Designing a nanobody against CcmA

The target was CcmA from Actinomycetota, the ATP-binding protein of a heme ABC exporter; the sequence used may be a single domain of it. The binder was a 124-residue nanobody, numbered sequentially along its chain rather than by an antibody scheme. All structures and binding changes here were predicted by computation, and none was observed in an experiment.

Target sequence: MPRIGQESVAPSPAVPLTPHPSSSASSTDAPPRSHVAVARSVDVRIGRTRVLAGLDFTVAPGEVVGVTGPNGSGKSTLLRVLATLRRPAAGSLEILGRSWPHVSTPEVRRRIVLVGHDPGLHPDLTLAENLELVAALSGESSSSARCALADVGLAAAADRPAGACSEGMRRRSGLARALLCRPQLLLLDEPHASLDVASRPLVAGIADRVTARGGAVVVVTHDVEGANGHLDRVLTLQGGRLTAEARG

Starting nanobody: QVKLEESGGGSVQTGGSLRLTCAASGRTSILLSMGWFRQAPGKEREFVSGIDLSDGDAGYADSVKGRFTISRDNAKNTVDLQMNSLKPEDTAIYYCAARPPARYRRLGEPLAYWGQGTQVTVSS

Co-folded model of the target and the binder:
């Protein structure tokens, strides 16, 4: 009669690595928050360089997070990962409740706006024509496009070809695009770089509008002092990882 | 400095409706936005809806879009959440939240002010 053996279970790796929150240490503070974006142990390589190396990142609804670090530290790479424009080599990414591959679908991507150095404007169209196309794709009226340009101080330049505009004007047009797209995740790559000090309220105002709807904002900048007045927290990117900025 | 008081919670059957109200008092002039979060037993708190107090622009979580409507009355300093076509999955404690602009963090303002919550129960 064959013996039906239950194999002894090897020491199980099933022990959860993250203990549940202790109920005996419960806080009387606000309940835990959901996240708009979560990156866990993310790796990214560019060529032979490991640009992000076990990176952890979160941002919550209504939060504005700053990311700083020297040029070449991977700040733009982090934004491209969060924009779903670069898939991590390892780790996990969740944006708006979706992970790869579903995170890269048009449904998710239309709720993300990256305002970077490249404005994404067709150089032969006017600023107004460029934003009218964006408005049409977003279900907004043509007049919304011109209002967005006026909101960023470009009403007088609205009929100028994008290719004839200065870098600062093209950067402001990118911010106007963000106003039209109404993102749930707004990613800003050095948004103050082409703006004078008097124009800093523009970036903060746009971030406030996104967060008022429950969206999240990530601002990459090397100038923390200039941007710090509207940031909820600041993280430093170094060695491919993020660390919280220490108090004082 | 800002106090939030929720009302309108209760029990309804699937398909029913409820209207939650959040009344803000104190230094309400510093507020940029108000909104609602909810927490079901054993789950993390999740965003439900938020509204910009200056222009009424509103956002909704995917799970409630089309069923819930947020509105404001700046004269009364209130925000309402009209919840229609309720499902058992909507059962949770609903918390009102109110937020000053992010720039106020350096002036000692908290990230958000929270109400104590109101229970919503949707039975099958």
């Amino acid at each position: 009669m064959p013996r039906i053996g239950q194999e002894s279970v090897a020491p199980s790796p099933a022990v959860p690595l993250t203990p549940h929150p202790s109920s005996s240490a419960s806080s009387t503070d606000a309940p835990p928050r959901s996240h708009v974006a979560v990156a866990r142990s993310v790796d990214v390589r560019i060529g032979r360089t490991r640009v992000l190396a076990g990176l952890d990142f979160t941002v919550a609804p209504g939060e504005v997070v700053g990311v700083t670090g020297p040029n070449g530290s991977g700040k733009s790479t982090l934004l491209r990962v969060l924009a779903t424009l670069r898939r991590p080599a390892a780790g996990s990414l969740e944006i708006l409740g979706r992970s790869w591959p579903h995170v890269s679908t048009p449904e998710v991507r239309r709720r993300i706006v990256l305002v970077g150095h490249d404005p994404g404007l067709h150089p032969d169209l006017t600023l107004a024509e460029n934003l009218e196309l964006v408005a049409a794709l977003s279900g907004e009226s043509s007049s919304s496009a011109r209002c967005a340009l006026a909101d960023v101080g470009l009403a007088a330049a609205a009929d100028r070809p994008a290719g004839a505009c200065s870098e600062g004007m093209r950067r402001r047009s990118g911010l106007a695009r963000a106003l039209l797209c109404r993102p749930q995740l707004l990613l800003l790559d050095e948004p103050h770089a082409s703006l004078d000090v008097a124009s800093r309220p523009l970036v903060a105002g746009i971030a406030d509008r996104v967060t008022a709807r429950g969206g999240a904002v990530v601002v990459v900048t090397h100038d923390v002092e200039g941007a710090n007045g509207h940031l909820d927290r600041v993280l430093t990117l170094q060695g491919g990882r993020l660390t919280a900025e220490a108090r004082g | 400095q800002v106090k939030l008081e929720e009302s309108g919670g209760g029990s309804v059957q699937t398909g029913g409706s409820l209207r939650l109200t959040c009344a803000a008092s104190g230094r309400t002039s510093i507020l940029l936005s108000m909104g609602w979060f909810r927490q079901a037993p054993g789950k993390e708190r999740e965003f439900v809806s938020g509204i910009d107090l200056s222009d009424g622009d509103a956002g909704y979580a995917d799970s409630v879009k089309g069923r819930f409507t947020i509105s404001r009355d700046n004269a009364k300093n209130t925000v309402d959440l009209q919840m229609n076509s309720l499902k058992p999955e909507d059962t949770a404690i609903y918390y009102c939240a109110a937020r000053p602009p992010a720039r106020y963090r350096r002036l000692g303002e908290p990230l958000a002010y929270w109400g104590q919550g109101t229970q919503v129960t949707v039975s099958s």

The site on the target combined a helical face bearing Asp208, Ala212 and Arg213, a loop-to-strand segment from Pro61 to Val64, and another from Gly229 to Val234. In the starting model, CDR1 and CDR2 lay against the helix, CDR3 reached toward the target's His230 and Asp232, and the framework met a loop around the target's Pro31. Each mutant was compared with its parent, the best design up to that point.

1. Tyrosine in place of Leu32, in CDR1, was predicted to stabilize the complex. Leucine had rested against the target's Asp208. Tyrosine kept that contact, reached Ala212 and formed a hydrogen bond with Thr211, while a shift in pose let the binder's Ile51 pair its backbone with that of Ala212. A ring with a polar tip plausibly suited this partly polar helix surface better than a purely aliphatic side chain. This mutant became the parent.

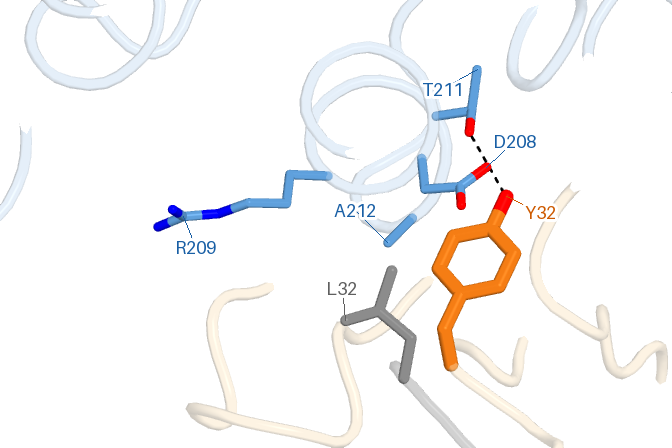
Tyrosine in place of Leu32 beside the target's Asp208, Thr211 and Ala212, with the old side chain gray, the new one orange and target residues blue. Each close-up shows one of several predicted models, with close polar atoms joined by dashes; the text counts only contacts that most of the models share.

2. Glutamate in place of Asp52 (CDR2), together with asparagine in place of Arg99 (CDR3), was strongly disfavored by the calculation, which found no reliable binding arrangement. Asp52 had touched the target's Ala212, and Arg99 had made a hydrogen bond to the backbone of Gly62 and a salt bridge with Asp232. Asparagine lacks the reach and charge for that role, and glutamate may have crowded the helix. Either edit could have been responsible, and neither was kept.

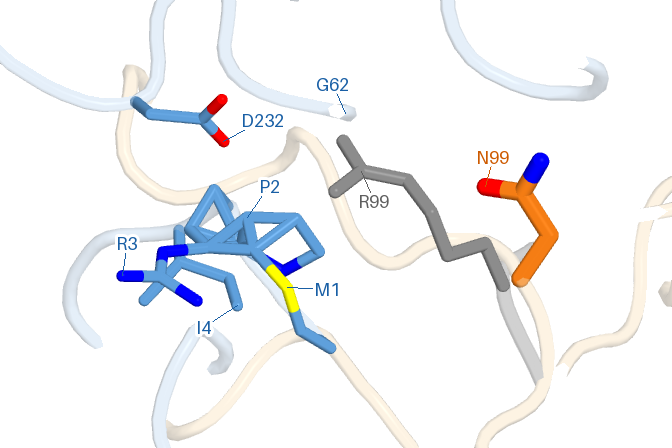
Asparagine in place of Arg99, overlaid on the parent's pose, with target residues including Gly62 and Asp232.

3. Isoleucine in place of Pro101, in CDR3, was predicted to destabilize the complex severely, leaving its geometry uncertain. The proline had only grazed the target's Asp208, so direct contact offered little explanation. Proline restricts the backbone, and it may have held the loop in a shape that positioned its neighbors. The parent stood.

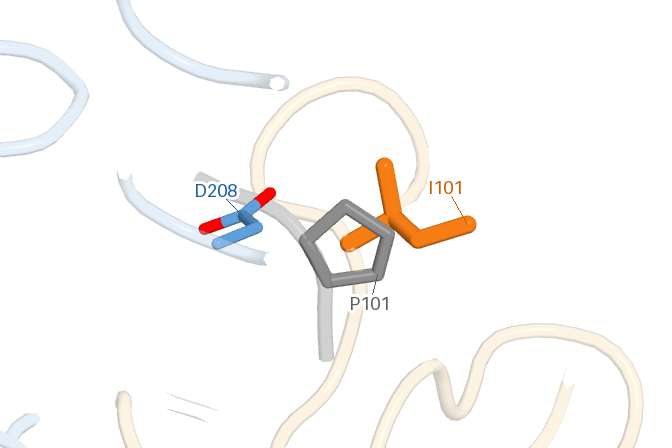
Isoleucine in place of Pro101, overlaid on the parent's pose, near the target's Asp208.

4. The calculation heavily disfavored tryptophan in place of Asp57 (CDR2) combined with lysine in place of Arg105 (CDR3), and could not place the mutant with confidence. Asp57 had formed salt bridges with the target's Arg182 and Arg213, and Arg105 had paired with Asp232. Tryptophan put a bulky neutral ring where an acid had complemented a basic patch; lysine kept the positive charge but lacked arginine's broad hydrogen-bonding group. Their effects could not be separated, and both were dropped.

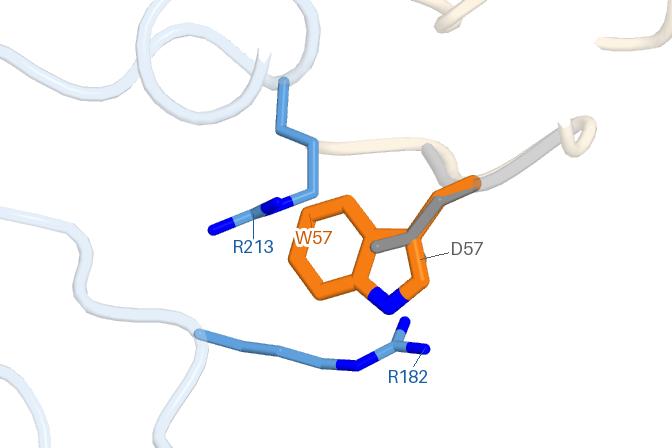
Tryptophan in place of Asp57, overlaid on the parent's pose, with the target's Arg182 and Arg213.

5. With tyrosine in place of Ala112, in CDR3, came a large predicted stabilization. Alanine had made no consistent contact, whereas tyrosine formed a hydrogen bond to the backbone of the target's Pro61. The pose adjusted too: the binder's Ala102 and Arg105 engaged Asp208, by a backbone hydrogen bond and a salt bridge respectively, and its Leu111 met Glu63. The longer side chain seemed to span a gap and help seat the whole loop. The edit was carried forward.

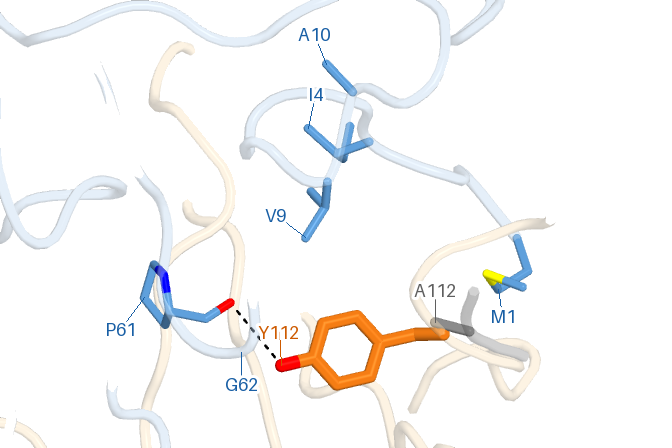
Tyrosine in place of Ala112, with target residues including Pro61 and Gly62.

6. Serine in place of Gly59 (CDR2) plus lysine in place of Tyr112 (CDR3) was strongly disfavored, and no dependable model of the complex emerged. Gly59 had been in marginal contact with the target's Arg213, where even a small side chain might have been awkward. Lysine removed the ring and hydroxyl that had reached Pro61, and brought positive charge close to the target's Arg33. Both explanations were plausible, and the parent was retained.

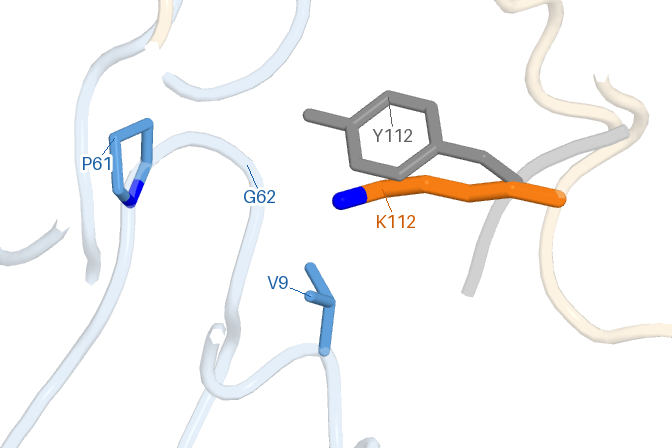
Lysine in place of Tyr112, overlaid on the parent's pose, near the target's Val9, Pro61 and Gly62.

7. Aspartate in place of Tyr112 was predicted to destabilize the complex. It exchanged the hydrogen bond to Pro61 for a salt bridge with the target's Arg33. In the altered pose that arginine also touched the binder's Phe37 and Trp114, but lay near the like charge of Arg99. Meanwhile the binder's Arg105 lost Asp208 and its Leu111 lost Glu63. A new salt bridge apparently did not repay the loss of the tyrosine and the accompanying rearrangement, so Tyr112 stayed.

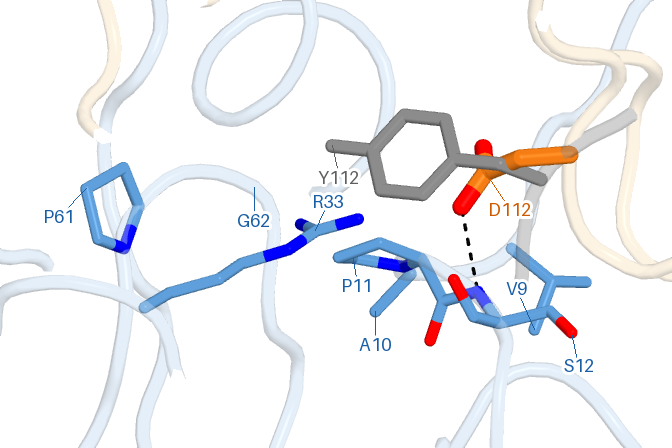
Aspartate in place of Tyr112, with target residues including Arg33, Pro61 and Gly62.

8. Leucine in place of Ile51, in CDR2, left predicted stability essentially unchanged. Both residues bonded to the target's Ala212 backbone to backbone, an interaction that a similar side chain could be expected to preserve. The binder's Ser33 gained a hydrogen bond to Ala212, while CDR3 gave up contacts with Asp208 and Glu63. These changes may have offset each other, and the edit was not adopted.

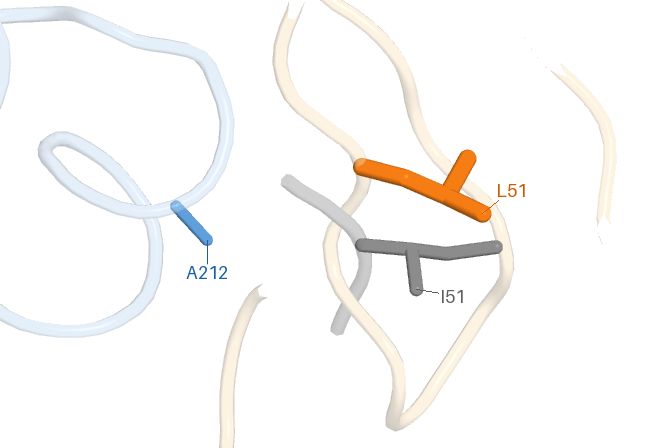
Leucine in place of Ile51 beside the target's Ala212.

9. A large destabilization was predicted for leucine in place of Arg105. Arginine had made salt bridges with the target's Asp208 and Asp232; leucine merely brushed Gly229, and the binder's Leu111 slipped away from Glu63. This single edit suggested that the acidic patch called for a long, positively charged partner. The arginine was kept.

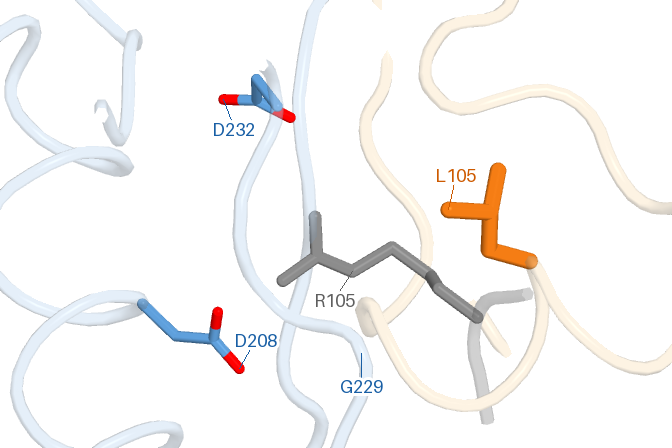
Leucine in place of Arg105, with the target's Asp208, Gly229 and Asp232.

10. Leucine in place of Ala102, in CDR3, was favored by the calculation. Like alanine, it touched the target's His230 and bonded through its backbone to Asp208, but it also extended to Val64 and Ala204. It probably filled space that a methyl group had left empty. The predicted gain came even though the binder's Asp52 left Ala212 and its Arg105 lost the bridge to Asp208, keeping the one to Asp232. This mutant became the parent.

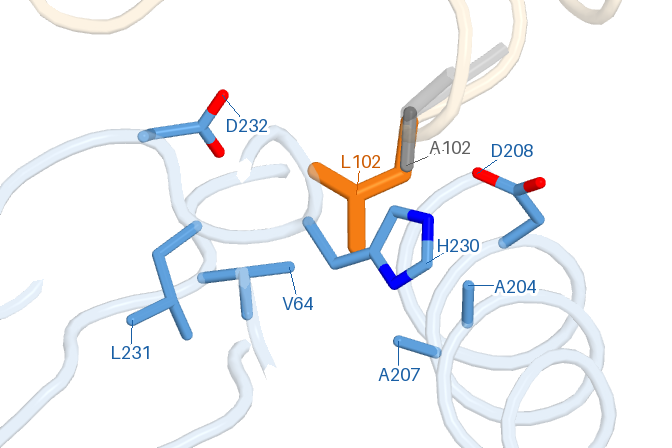
Leucine in place of Ala102, with the old binder overlaid on the new pose, among the target's Val64, Ala204, Asp208 and His230.

11. Threonine in place of Glu109, in CDR3, was neither favored nor disfavored to any clear extent. The pose moved, but neither side chain held a lasting contact with the target, which probably explained why removing a charge mattered so little. The parent kept its glutamate.

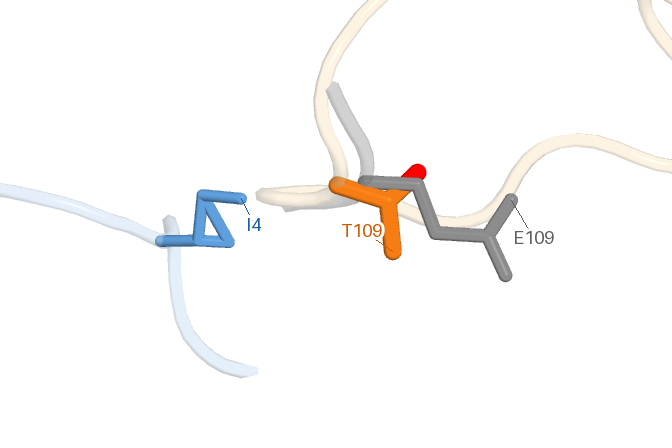
Threonine in place of Glu109, shown with the target's Ile4.

12. Leucine in place of Pro101 was predicted to destabilize the complex greatly. Like proline, it only skimmed the target's Asp208, but the adjacent Leu102 lost Val64, Ala204 and its backbone bond to Asp208. New hydrogen bonds from the binder's Tyr32 to Thr211 and from its Tyr112 to the Gly62 backbone did not compensate. Taken with the isoleucine mutant, this supported the inference that Pro101 shaped the loop for its neighbor. The edit was discarded.

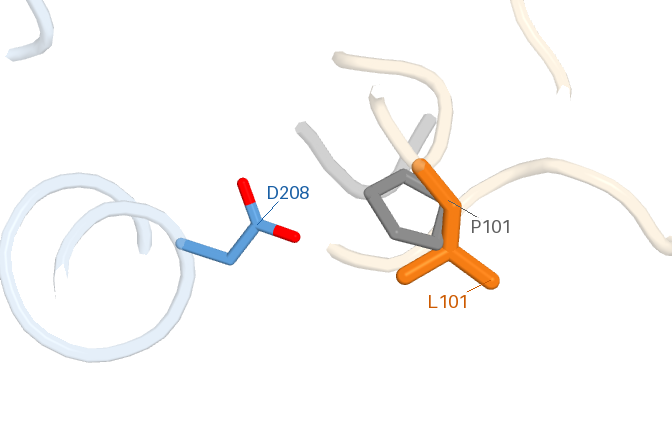
Leucine in place of Pro101, with the old binder overlaid on the new pose, near the target's Asp208.

13. Tyrosine in place of Ser33 (CDR1), along with alanine in place of Arg105 (CDR3), was sharply disfavored and gave no trustworthy pose. Serine had sat against the target's Ala212, where a large ring may not have fitted. Alanine could not maintain the salt bridge to Asp232, and the earlier leucine mutant made that loss a likely contributor, although it was not isolated here. Neither edit was retained.

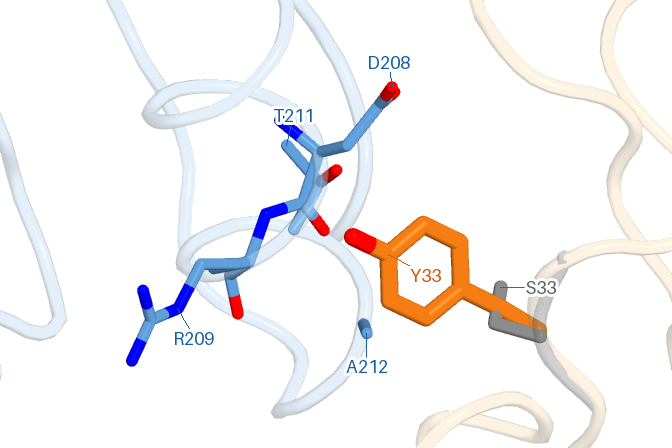
Tyrosine in place of Ser33, overlaid on the parent's pose, beside the target's Asp208, Arg209, Thr211 and Ala212.

14. Glutamine in place of both Leu102 and Arg103, in CDR3, was predicted to stabilize the complex. Gln102 preserved leucine's contacts with the target's Val64, Ala204, His230 and Asp208, and added hydrogen bonds to Asp232 and the His230 backbone. Arg103 had hardly met Gly229 and His230, whereas Gln103 settled against His230. In the framework, Glu44 moved to the target's Ser34 and Glu46 engaged Pro32 and Arg33. An amide plausibly suited a pocket with a polar rim, but the credit belonged to the pair, and both edits were carried forward.

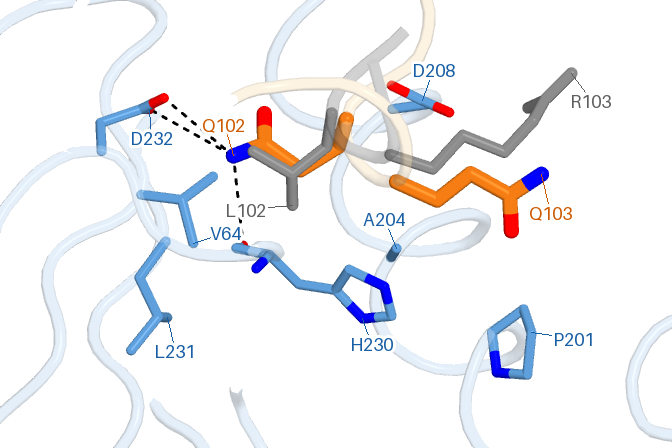
Glutamine in place of Leu102 and Arg103, with target residues including Val64, Ala204, Asp208, His230 and Asp232.

15. Alanine in place of Gln102 was disfavored by the calculation. The backbone bond to the target's Asp208 and the contact with His230 survived, but the reach to Val64 and Ala204 and the hydrogen bonds to His230 and Asp232 were gone. The binder's Arg105 regained Asp208 and its Tyr32 regained Ala212, without making up the difference. Gln102 therefore appeared to contribute in its own right, though this comparison did not rank it against leucine. The parent stood.

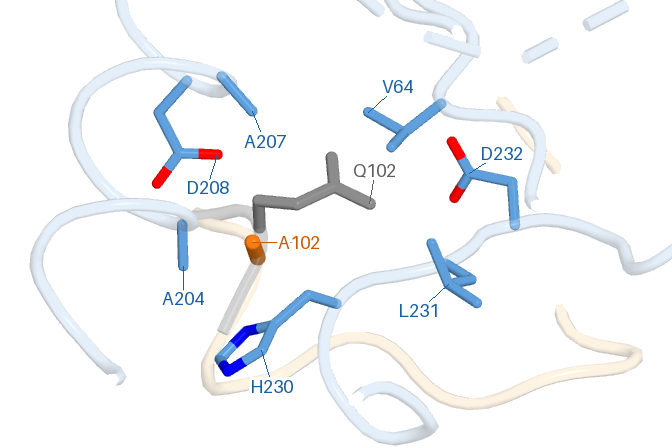
Alanine in place of Gln102, among the target's Val64, Ala204, Asp208, His230 and Asp232.

The best design overall was mutant 14, carrying Tyr32, Gln102, Gln103 and Tyr112. It was predicted to form a much more stable complex than the starting nanobody, with a confidently modelled interface.

Final nanobody: QVKLEESGGGSVQTGGSLRLTCAASGRTSILYSMGWFRQAPGKEREFVSGIDLSDGDAGYADSVKGRFTISRDNAKNTVDLQMNSLKPEDTAIYYCAARPPQQYRRLGEPLYYWGQGTQVTVSS

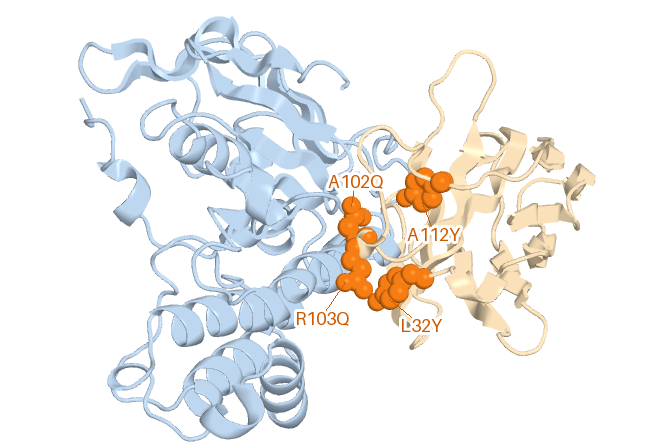
The whole final complex, with the target pale blue, the binder pale orange and side chains that differ from the start shown as orange spheres.

Against this target, the predictions favored a CDR3 that filled the space between the helix and the His230 loop while complementing Asp232. Binder position 102 needed a side chain long enough to reach the target's Val64 and Ala204, and the best design used glutamine there and at 103. Arginine at 105 supplied positive charge to Asp232, as did Arg99, and proline at 101 seemed to hold the loop in shape. Tyrosine was favored at 32, against the helix, and at 112, although the latter's hydrogen bond to Pro61 was not a steady feature of the final model. The acidic Asp57 faced the target's Arg182 and Arg213, but like Arg99 it was changed only alongside another edit, so its importance was less certain.

The calculations argued against bulky aliphatic residues at 101, an uncharged residue at 105, alanine at 102, and alanine or aspartate at 112. Large rings at 33 or 57 and lysine at 112 remained suspect on the evidence of paired edits only, while the edits tried at 51 and 109 made little predicted difference.